# Redesigning an antibody Fv against a toxin from Gammaproteobacteria

Target toxin: MASYKLSALAEEDLRHISARTIADWGMHQAEKYVVLLHEAMLRIAATPNMGKNRPELFKNAKSFPVQKHIVYYWPVDDGIEVARILHQRMDVDAVFE

Starting Fv, numbered sequentially along each chain: VH: QVQLVQSGAEVKKPGSSVKVSCKASGGRVILQTISWVRQAPGQGLEWMGWILPLVDLTNYAQKFQGRVIITADESSNTAYMELNSLKSEDTAVYYCAKLAGEIENGGKTHSVETLDIWGQGTMVTVSS VL: DIVLTQTPLSLPVSLGDQASISCRSSQSVVDSNGDTFLHWYLQKPGQSPKLLIYKVSNRFSGVPDRFSGSGSGTDFTLKISRVEAEDLGVYFCSQSDQGGDITFGAGTKLELK

All structures and binding outcomes described here are computed predictions, not measurements.

## Step 1: Heavy-chain Leu52Trp, Gly106Asp and Thr109Gly

Leu52, in CDR-H2, rests against target Met27, Glu31 and Val34, while Gly106 and Thr109 in CDR-H3 make no lasting contact. Given these three swaps, the Fv is predicted to bind worse, so the starting design remains the parent sequence.

Trp52 keeps the leucine's partners and adds target Ala30, and the CDR-H3 positions stay unengaged. Heavy-chain Thr33, however, loses target Met27 and a backbone hydrogen bond to Glu31. Either this shift or altered CDR-H3 flexibility could be responsible.

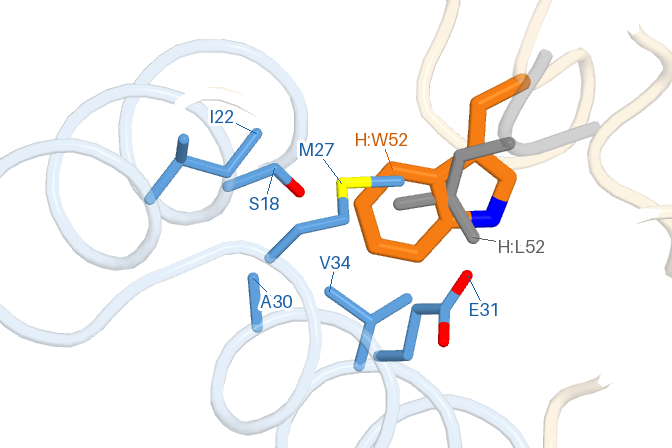
Heavy-chain Leu52Trp near target Met27, Ala30, Glu31 and Val34, with the old side chain gray, the new one orange and target residues blue. Only one of the repeated predictions is pictured each time, with dashes for its possible hydrogen bonds; the discussion ignores those that don't recur across predictions.

## Step 2: Heavy-chain Val55Trp

Val55, in CDR-H2, touches the helical target residues Leu14 and Val34. The modeled complex suggests that tryptophan here loosens binding greatly, and the swap is dropped.

The variant cannot be placed reliably on the toxin. Both side chains are hydrophobic, so size is the likely problem: a site that fits valine may have no room for an indole ring.

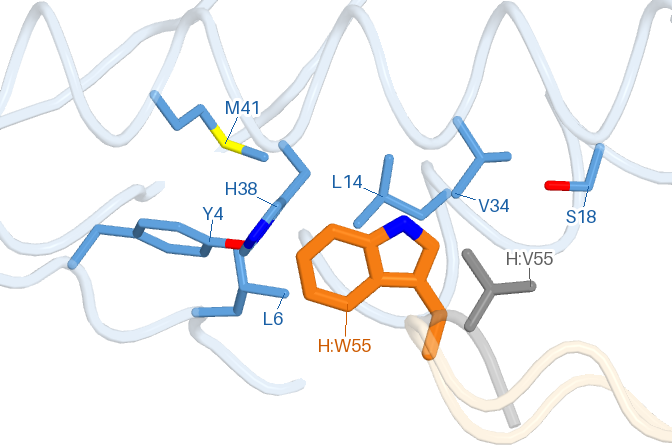
Heavy-chain Val55Trp among target Leu14, Ser18, Val34 and His38.

## Step 3: Heavy-chain Thr33Ile and Leu52Trp, light-chain Gln98Trp

Thr33, in CDR-H1, touches target Met27 and hydrogen-bonds to Glu31, which Leu52 also contacts. Gln98, in CDR-L3, lies against target Gly26 and hydrogen-bonds to the backbone of Ala23 and Asp24. Under these swaps, predicted affinity moves upward, and all three enter the parent sequence.

Ile33 gives up the hydrogen bonds but still touches target Glu31, and Trp52 extends to Ile22 and Ala30. Trp98 covers target Asp24, Trp25 and Gly26, hydrogen-bonds to the backbone of Ile22 and Ala23, and pairs its own backbone with that of Met27. Greater buried surface plausibly explains the gain, but no swap can be credited alone, and Trp52 fared differently with its partners in step 1.

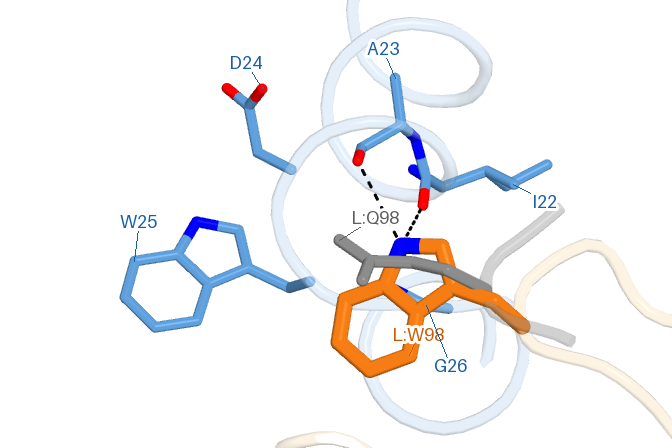
Light-chain Gln98Trp beside target Ile22 through Gly26.

## Step 4: Heavy-chain Trp52Phe, Leu54Gln and Val55Glu

All three original residues touch target Val34. Among their other partners, Trp52 meets Ile22 and Met27, Leu54 meets His38, and Val55 meets Leu14. The prediction for this trio: a much worse binder, which is set aside.

No dependable binding arrangement emerges. The swaps shrink a ring and bring polar and charged groups to a largely hydrophobic patch, where shedding their water is probably costly.

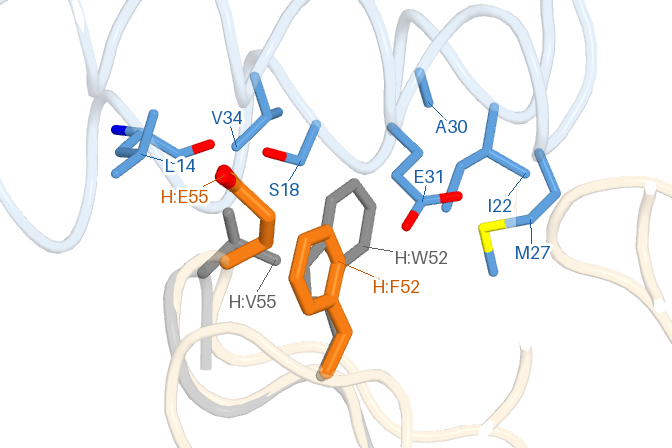
Heavy-chain Trp52Phe and Val55Glu, overlaid on the parent's pose, near target Leu14, Ile22, Met27 and Val34.

## Step 5: Heavy-chain Gly101Gln and Glu113Asn, light-chain Gly100His

In CDR-H3, Gly101 grazes target His28 and Glu31, while Glu113 touches Met27 and His28 and hydrogen-bonds to the latter's backbone. Gly100, in CDR-L3, just brushes Met27. This mutant is expected to bind far less avidly than the parent sequence, and it is discarded.

Gln101 gains contacts with target Met27, His28 and Glu31, including hydrogen bonds to His28. Asn113 largely lets go, His100 finds no stable partner, and heavy-chain Trp52 loses Met27. The new contacts apparently cannot offset removing an acid and replacing two glycines.

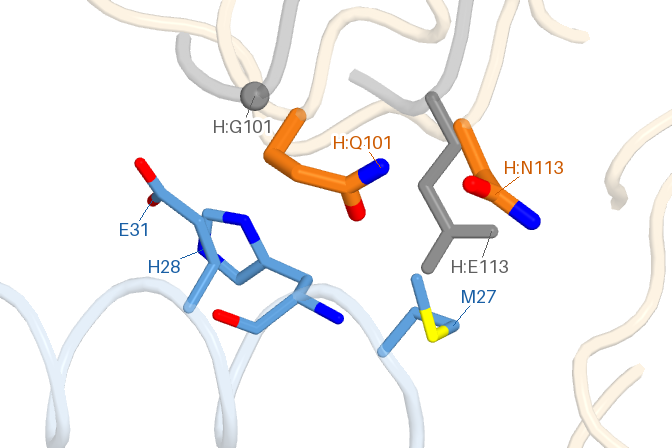
Heavy-chain Gly101Gln and Glu113Asn near target Met27, His28 and Glu31.

## Step 6: Heavy-chain Ile33Leu, light-chain Asn33Arg and Trp98Tyr

Ile33 touches target Glu31, Asn33 in CDR-L1 skims Trp25 and Gln29, and Trp98 lies along Ile22 to Met27. With these swaps the Fv is predicted to bind worse, and the parent sequence stands.

Leu33 adds target Met27, and Arg33 hydrogen-bonds to the backbone of Trp25. Tyr98 covers the same residues as tryptophan, but its side-chain hydrogen bonding moves from the backbone of Ile22 and Ala23 to that of Asp24 and Trp25. Heavy-chain Glu113 loses its bond to the His28 backbone. These rearrangements may matter, but they single out no cause.

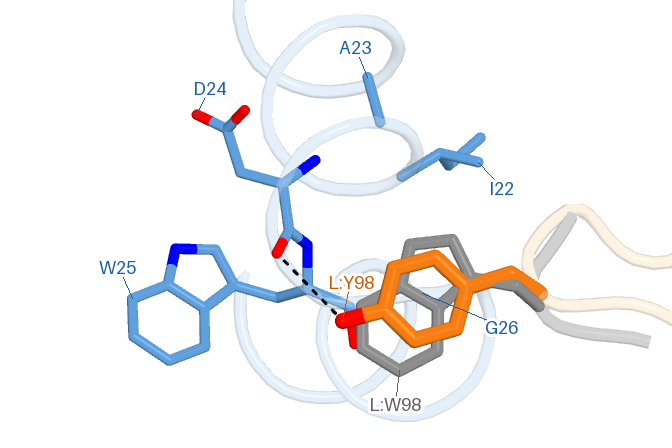
Light-chain Trp98Tyr beside target Ile22 through Gly26.

## Step 7: Heavy-chain Asp56Asn, Leu57Asn and Ser111Asp

In CDR-H2, Asp56 only grazes target Arg15, whereas Leu57 lies against Arg15, Ser18 and Ala19. Ser111, in CDR-H3, touches His28. The modeled complex suggests that these swaps loosen binding, so none is kept.

Asn56 remains marginal, and Asp111 keeps target His28 while forming a salt bridge with Lys32. Asn57 leaves the target helix. Losing the leucine's nonpolar contact is a plausible cost, though it is not tested separately.

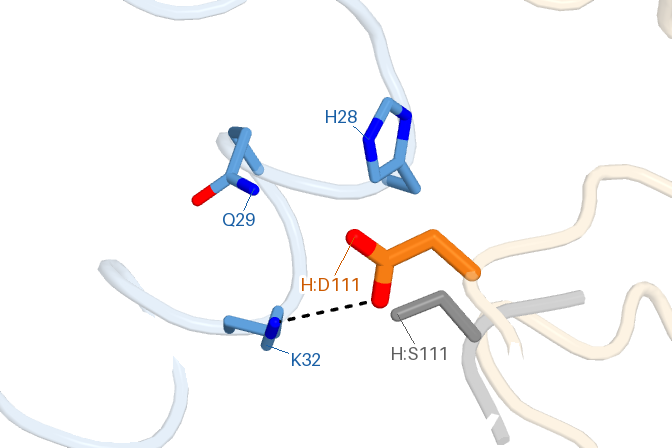
Heavy-chain Ser111Asp near target His28, Gln29 and Lys32.

## Step 8: Heavy-chain Ile103Phe

Ile103, in CDR-H3, has no consistent partner on the toxin. Under this swap, predicted affinity hardly moves, and isoleucine stays.

Phe103 also misses the target, so its ring probably adds nothing to the interface. Heavy-chain Leu31 loses target His38 and Leu54 loses Val34, without evident cost.

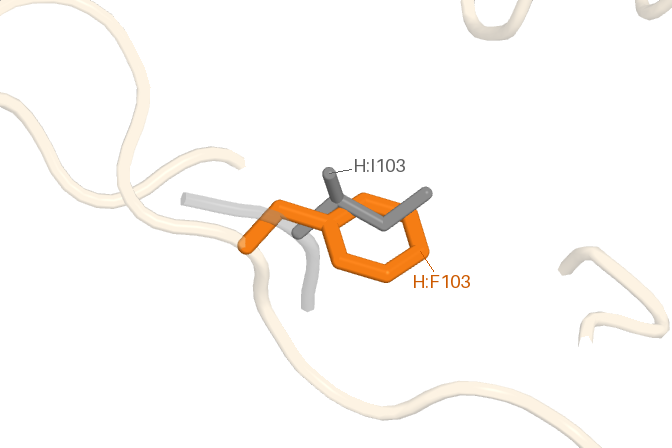
Heavy-chain Ile103Phe, with no target residue close enough to show.

## Step 9: Heavy-chain Glu113Asp

Glu113 touches target Met27 and His28 and hydrogen-bonds to the His28 backbone. The prediction for aspartate: a better binder, and Asp113 joins the parent sequence.

Asp113 retains those contacts and adds a hydrogen bond to the His28 side chain. Heavy-chain Ile33 now reaches target Met27, and light-chain Trp98 settles against Ala23. Aspartate keeps the charge with one less methylene group, which probably positions the carboxylate better and leaves less flexibility to lose on binding.

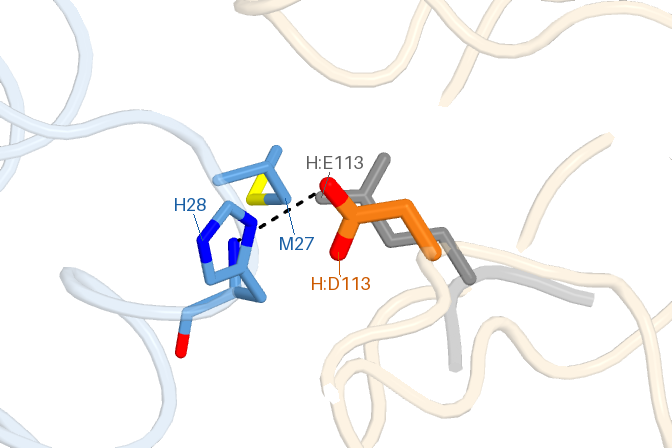
Heavy-chain Glu113Asp beside target Met27 and His28.

## Step 10: Heavy-chain Leu54Ile

Leu54 sits against target Val34 and His38. The Leu54Ile mutant is expected to bind about as avidly as the parent sequence, which keeps its leucine.

Ile54 holds His38 but loses Val34. A hydrophobic side chain of the same size seems sufficient here, despite its different branching.

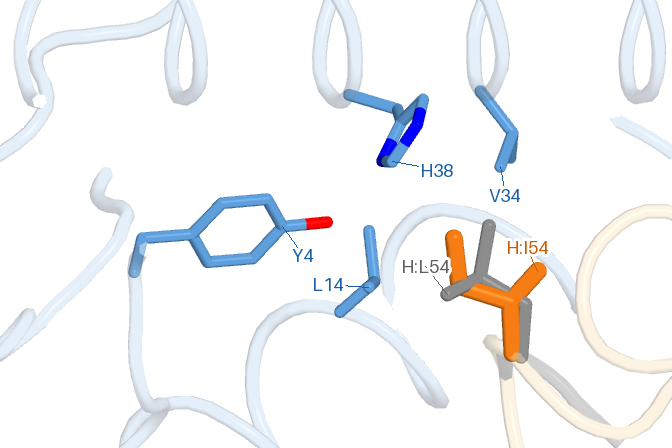
Heavy-chain Leu54Ile near target Tyr4, Leu14, Val34 and His38.

## Step 11: Heavy-chain Ser111Thr

Ser111 touches target His28, as does heavy-chain Asp113. Given threonine at position 111, the Fv is predicted to bind worse, so serine is retained.

Thr111 still touches His28, but Asp113 loses its close fit and its hydrogen bond to that side chain. The added methyl group may disturb the arrangement around the histidine, costing a neighbor its contacts.

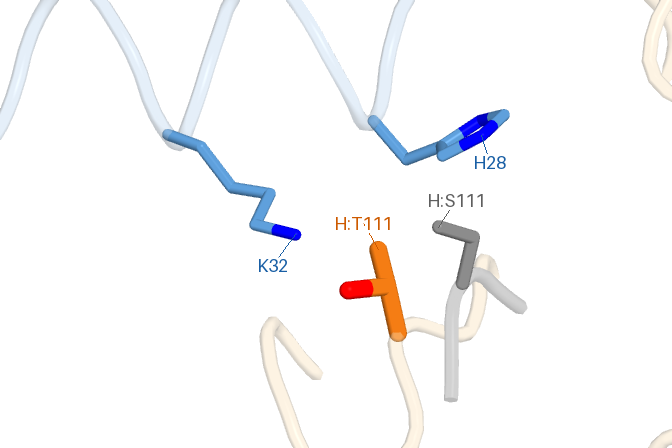
Heavy-chain Ser111Thr near target His28 and Lys32.

## Step 12: Heavy-chain Leu54Asn

This swap puts an amide where Leu54 meets target Val34 and His38. The modeled complex suggests that it loosens binding sharply, and it is rejected.

Asn54 only brushes target Leu14 and Val34. Farther away, heavy-chain Asp113 loses Met27 and its bond to the His28 backbone, and light-chain Trp98 loses Ala23. Since isoleucine is tolerated, while asparagine and the glutamine-containing variant of step 4 are not, position 54 appears to need a nonpolar side chain.

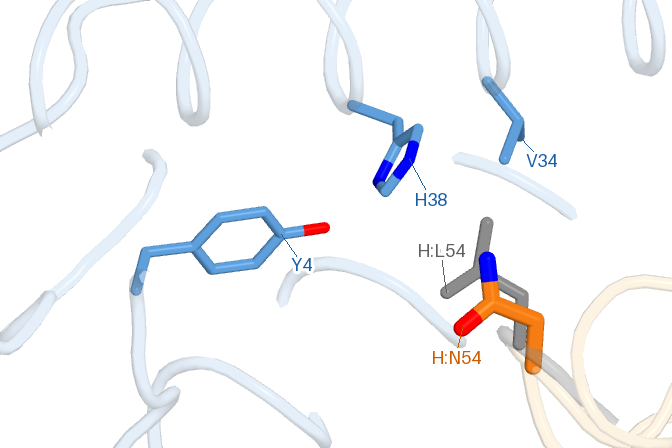
Heavy-chain Leu54Asn near target Tyr4, Val34 and His38.

## Step 13: Heavy-chain Ser111Ala and Asp113Ser, light-chain Phe37Tyr

Ser111, Asp113 and the CDR-L1 residue Phe37 all contact target His28, and Asp113 also touches Met27. Under these swaps, predicted affinity moves downward, and the parent sequence is unchanged.

Ala111 still touches His28, but Ser113 and Tyr37 both disengage. Dismantling the cluster around the histidine is the likely cause, although each swap's share is unknown.

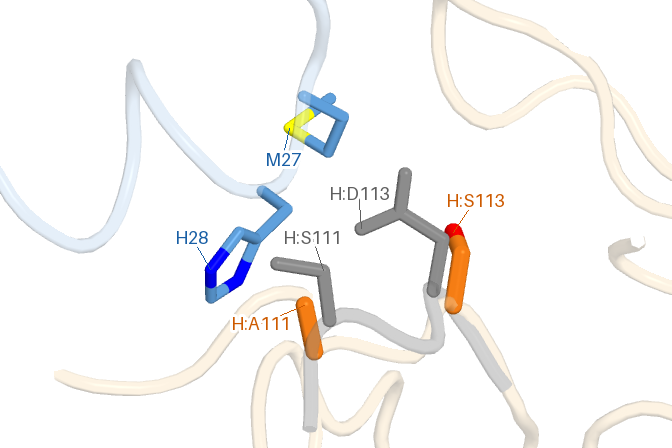
Heavy-chain Asp113Ser and Ser111Ala near target Met27 and His28.

## Step 14: Light-chain Gly100Gln

Gly100 makes only glancing contact with target Met27. The prediction for glutamine: a much worse binder, and the swap is not carried forward.

Gln100 reaches target Ile22, but light-chain Trp98 loses its hydrogen bonds to the backbone of Ile22 and Ala23, and heavy-chain Asp113 loses Met27. Glycine may provide space or a backbone shape that CDR-L3 needs, which also fits the histidine-containing variant of step 5.

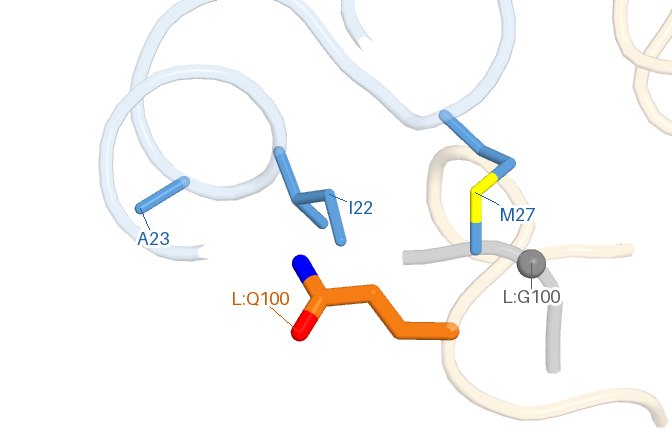
Light-chain Gly100Gln near target Ile22, Ala23 and Met27.

## Step 15: Heavy-chain Ile33Leu

Ile33 now lies against target Met27 and Glu31. The Ile33Leu mutant is expected to bind less avidly than the parent sequence, so isoleucine remains.

Leu33 has the same partners, and the only contact lost is between light-chain Trp98 and target Ala23. The contacts explain little, though branching close to the backbone may fit better here. This swap may also have contributed to the outcome of step 6.

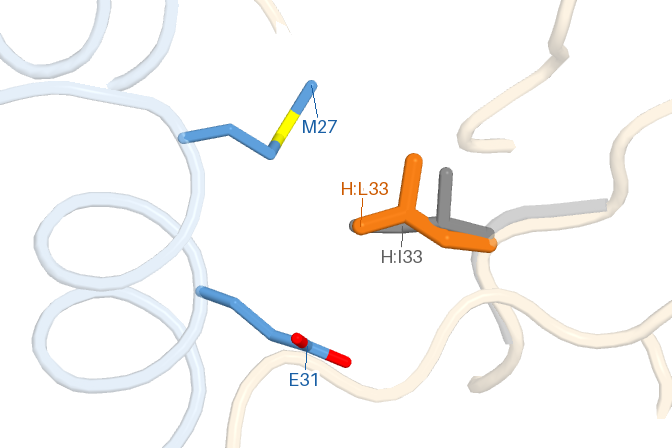
Heavy-chain Ile33Leu beside target Met27 and Glu31.

## Step 16: Heavy-chain Asp56Asn

In the current parent sequence, Asp56 forms a salt bridge with target Arg15. Given asparagine instead, the Fv is predicted to bind much the same, and aspartate is left in place.

Asn56 only grazes Arg15. The salt bridge seems to contribute little, perhaps because water competes for both charges. This points toward the other swaps as the cause of the decline in step 7.

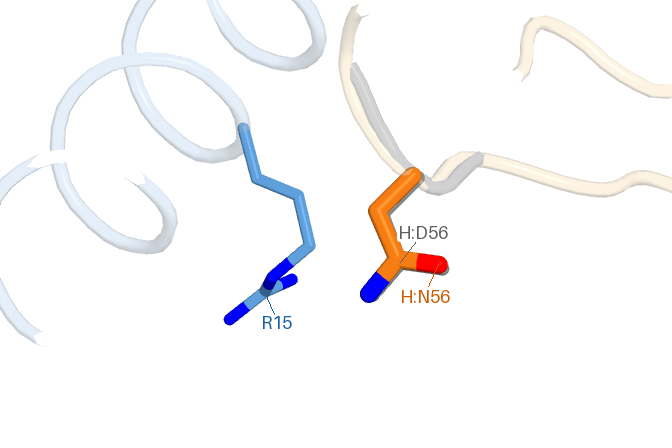
Heavy-chain Asp56Asn beside target Arg15.

## Step 17: Light-chain Gly100Asp

This swap adds a short acidic side chain where Gly100 skirts target Met27. The modeled complex suggests that it loosens binding greatly, and glycine is kept.

The variant has no trustworthy placement on the toxin. With histidine, glutamine and aspartate all appearing in poor variants, crowding or loop distortion is a likelier explanation than charge alone.

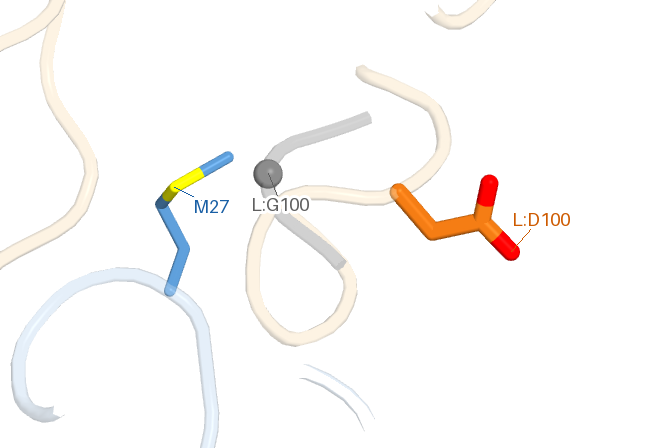
Light-chain Gly100Asp, overlaid on the parent's pose, near target Met27.

## The final design and what the target wants

The best design carries heavy-chain Thr33Ile, Leu52Trp and Glu113Asp with light-chain Gln98Trp. Its interface is modeled with confidence, and it is predicted to bind far better than the starting Fv.

Final Fv: VH: QVQLVQSGAEVKKPGSSVKVSCKASGGRVILQIISWVRQAPGQGLEWMGWIWPLVDLTNYAQKFQGRVIITADESSNTAYMELNSLKSEDTAVYYCAKLAGEIENGGKTHSVDTLDIWGQGTMVTVSS VL: DIVLTQTPLSLPVSLGDQASISCRSSQSVVDSNGDTFLHWYLQKPGQSPKLLIYKVSNRFSGVPDRFSGSGSGTDFTLKISRVEAEDLGVYFCSQSDWGGDITFGAGTKLELK

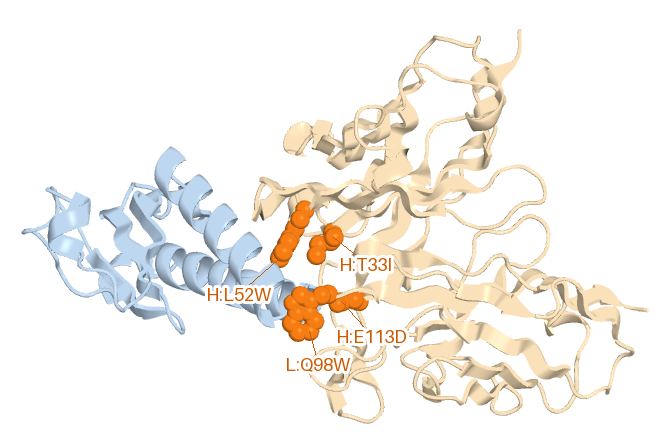
The final complex, with the target pale blue, the Fv pale orange and side chains that differ from the start shown as orange spheres.

The predictions favor well-fitted hydrophobic cover for the toxin's helices. Heavy-chain Ile33, Trp50 and Trp52 surround target Met27, with Trp52 extending to Ile22, Ala30, Glu31 and Val34. At heavy-chain 54, leucine or isoleucine suits the surface by target His38. Compact Val55 fits against target Leu14, Ser18 and Val34, and Leu57 covers Arg15 to Ala19.

Around target His28, they favor a short acid at heavy-chain 113, supported by heavy-chain Ser111 and light-chain Phe37. Along target Ile22 to Met27, they favor light-chain Trp98, which combines a broad ring with hydrogen bonds to the target backbone, and glycine at light-chain 100. The two introduced tryptophans and Ile33 earn their place as a group.

The predictions disfavor polar residues in the hydrophobic part of CDR-H2, great bulk at heavy-chain 55, leucine at heavy-chain 33, threonine at heavy-chain 111 and every replacement tried for light-chain Gly100. Salt bridges to target Arg15 or Lys32 show no clear benefit, and a new contact is a poor trade when it displaces those around Met27 and His28.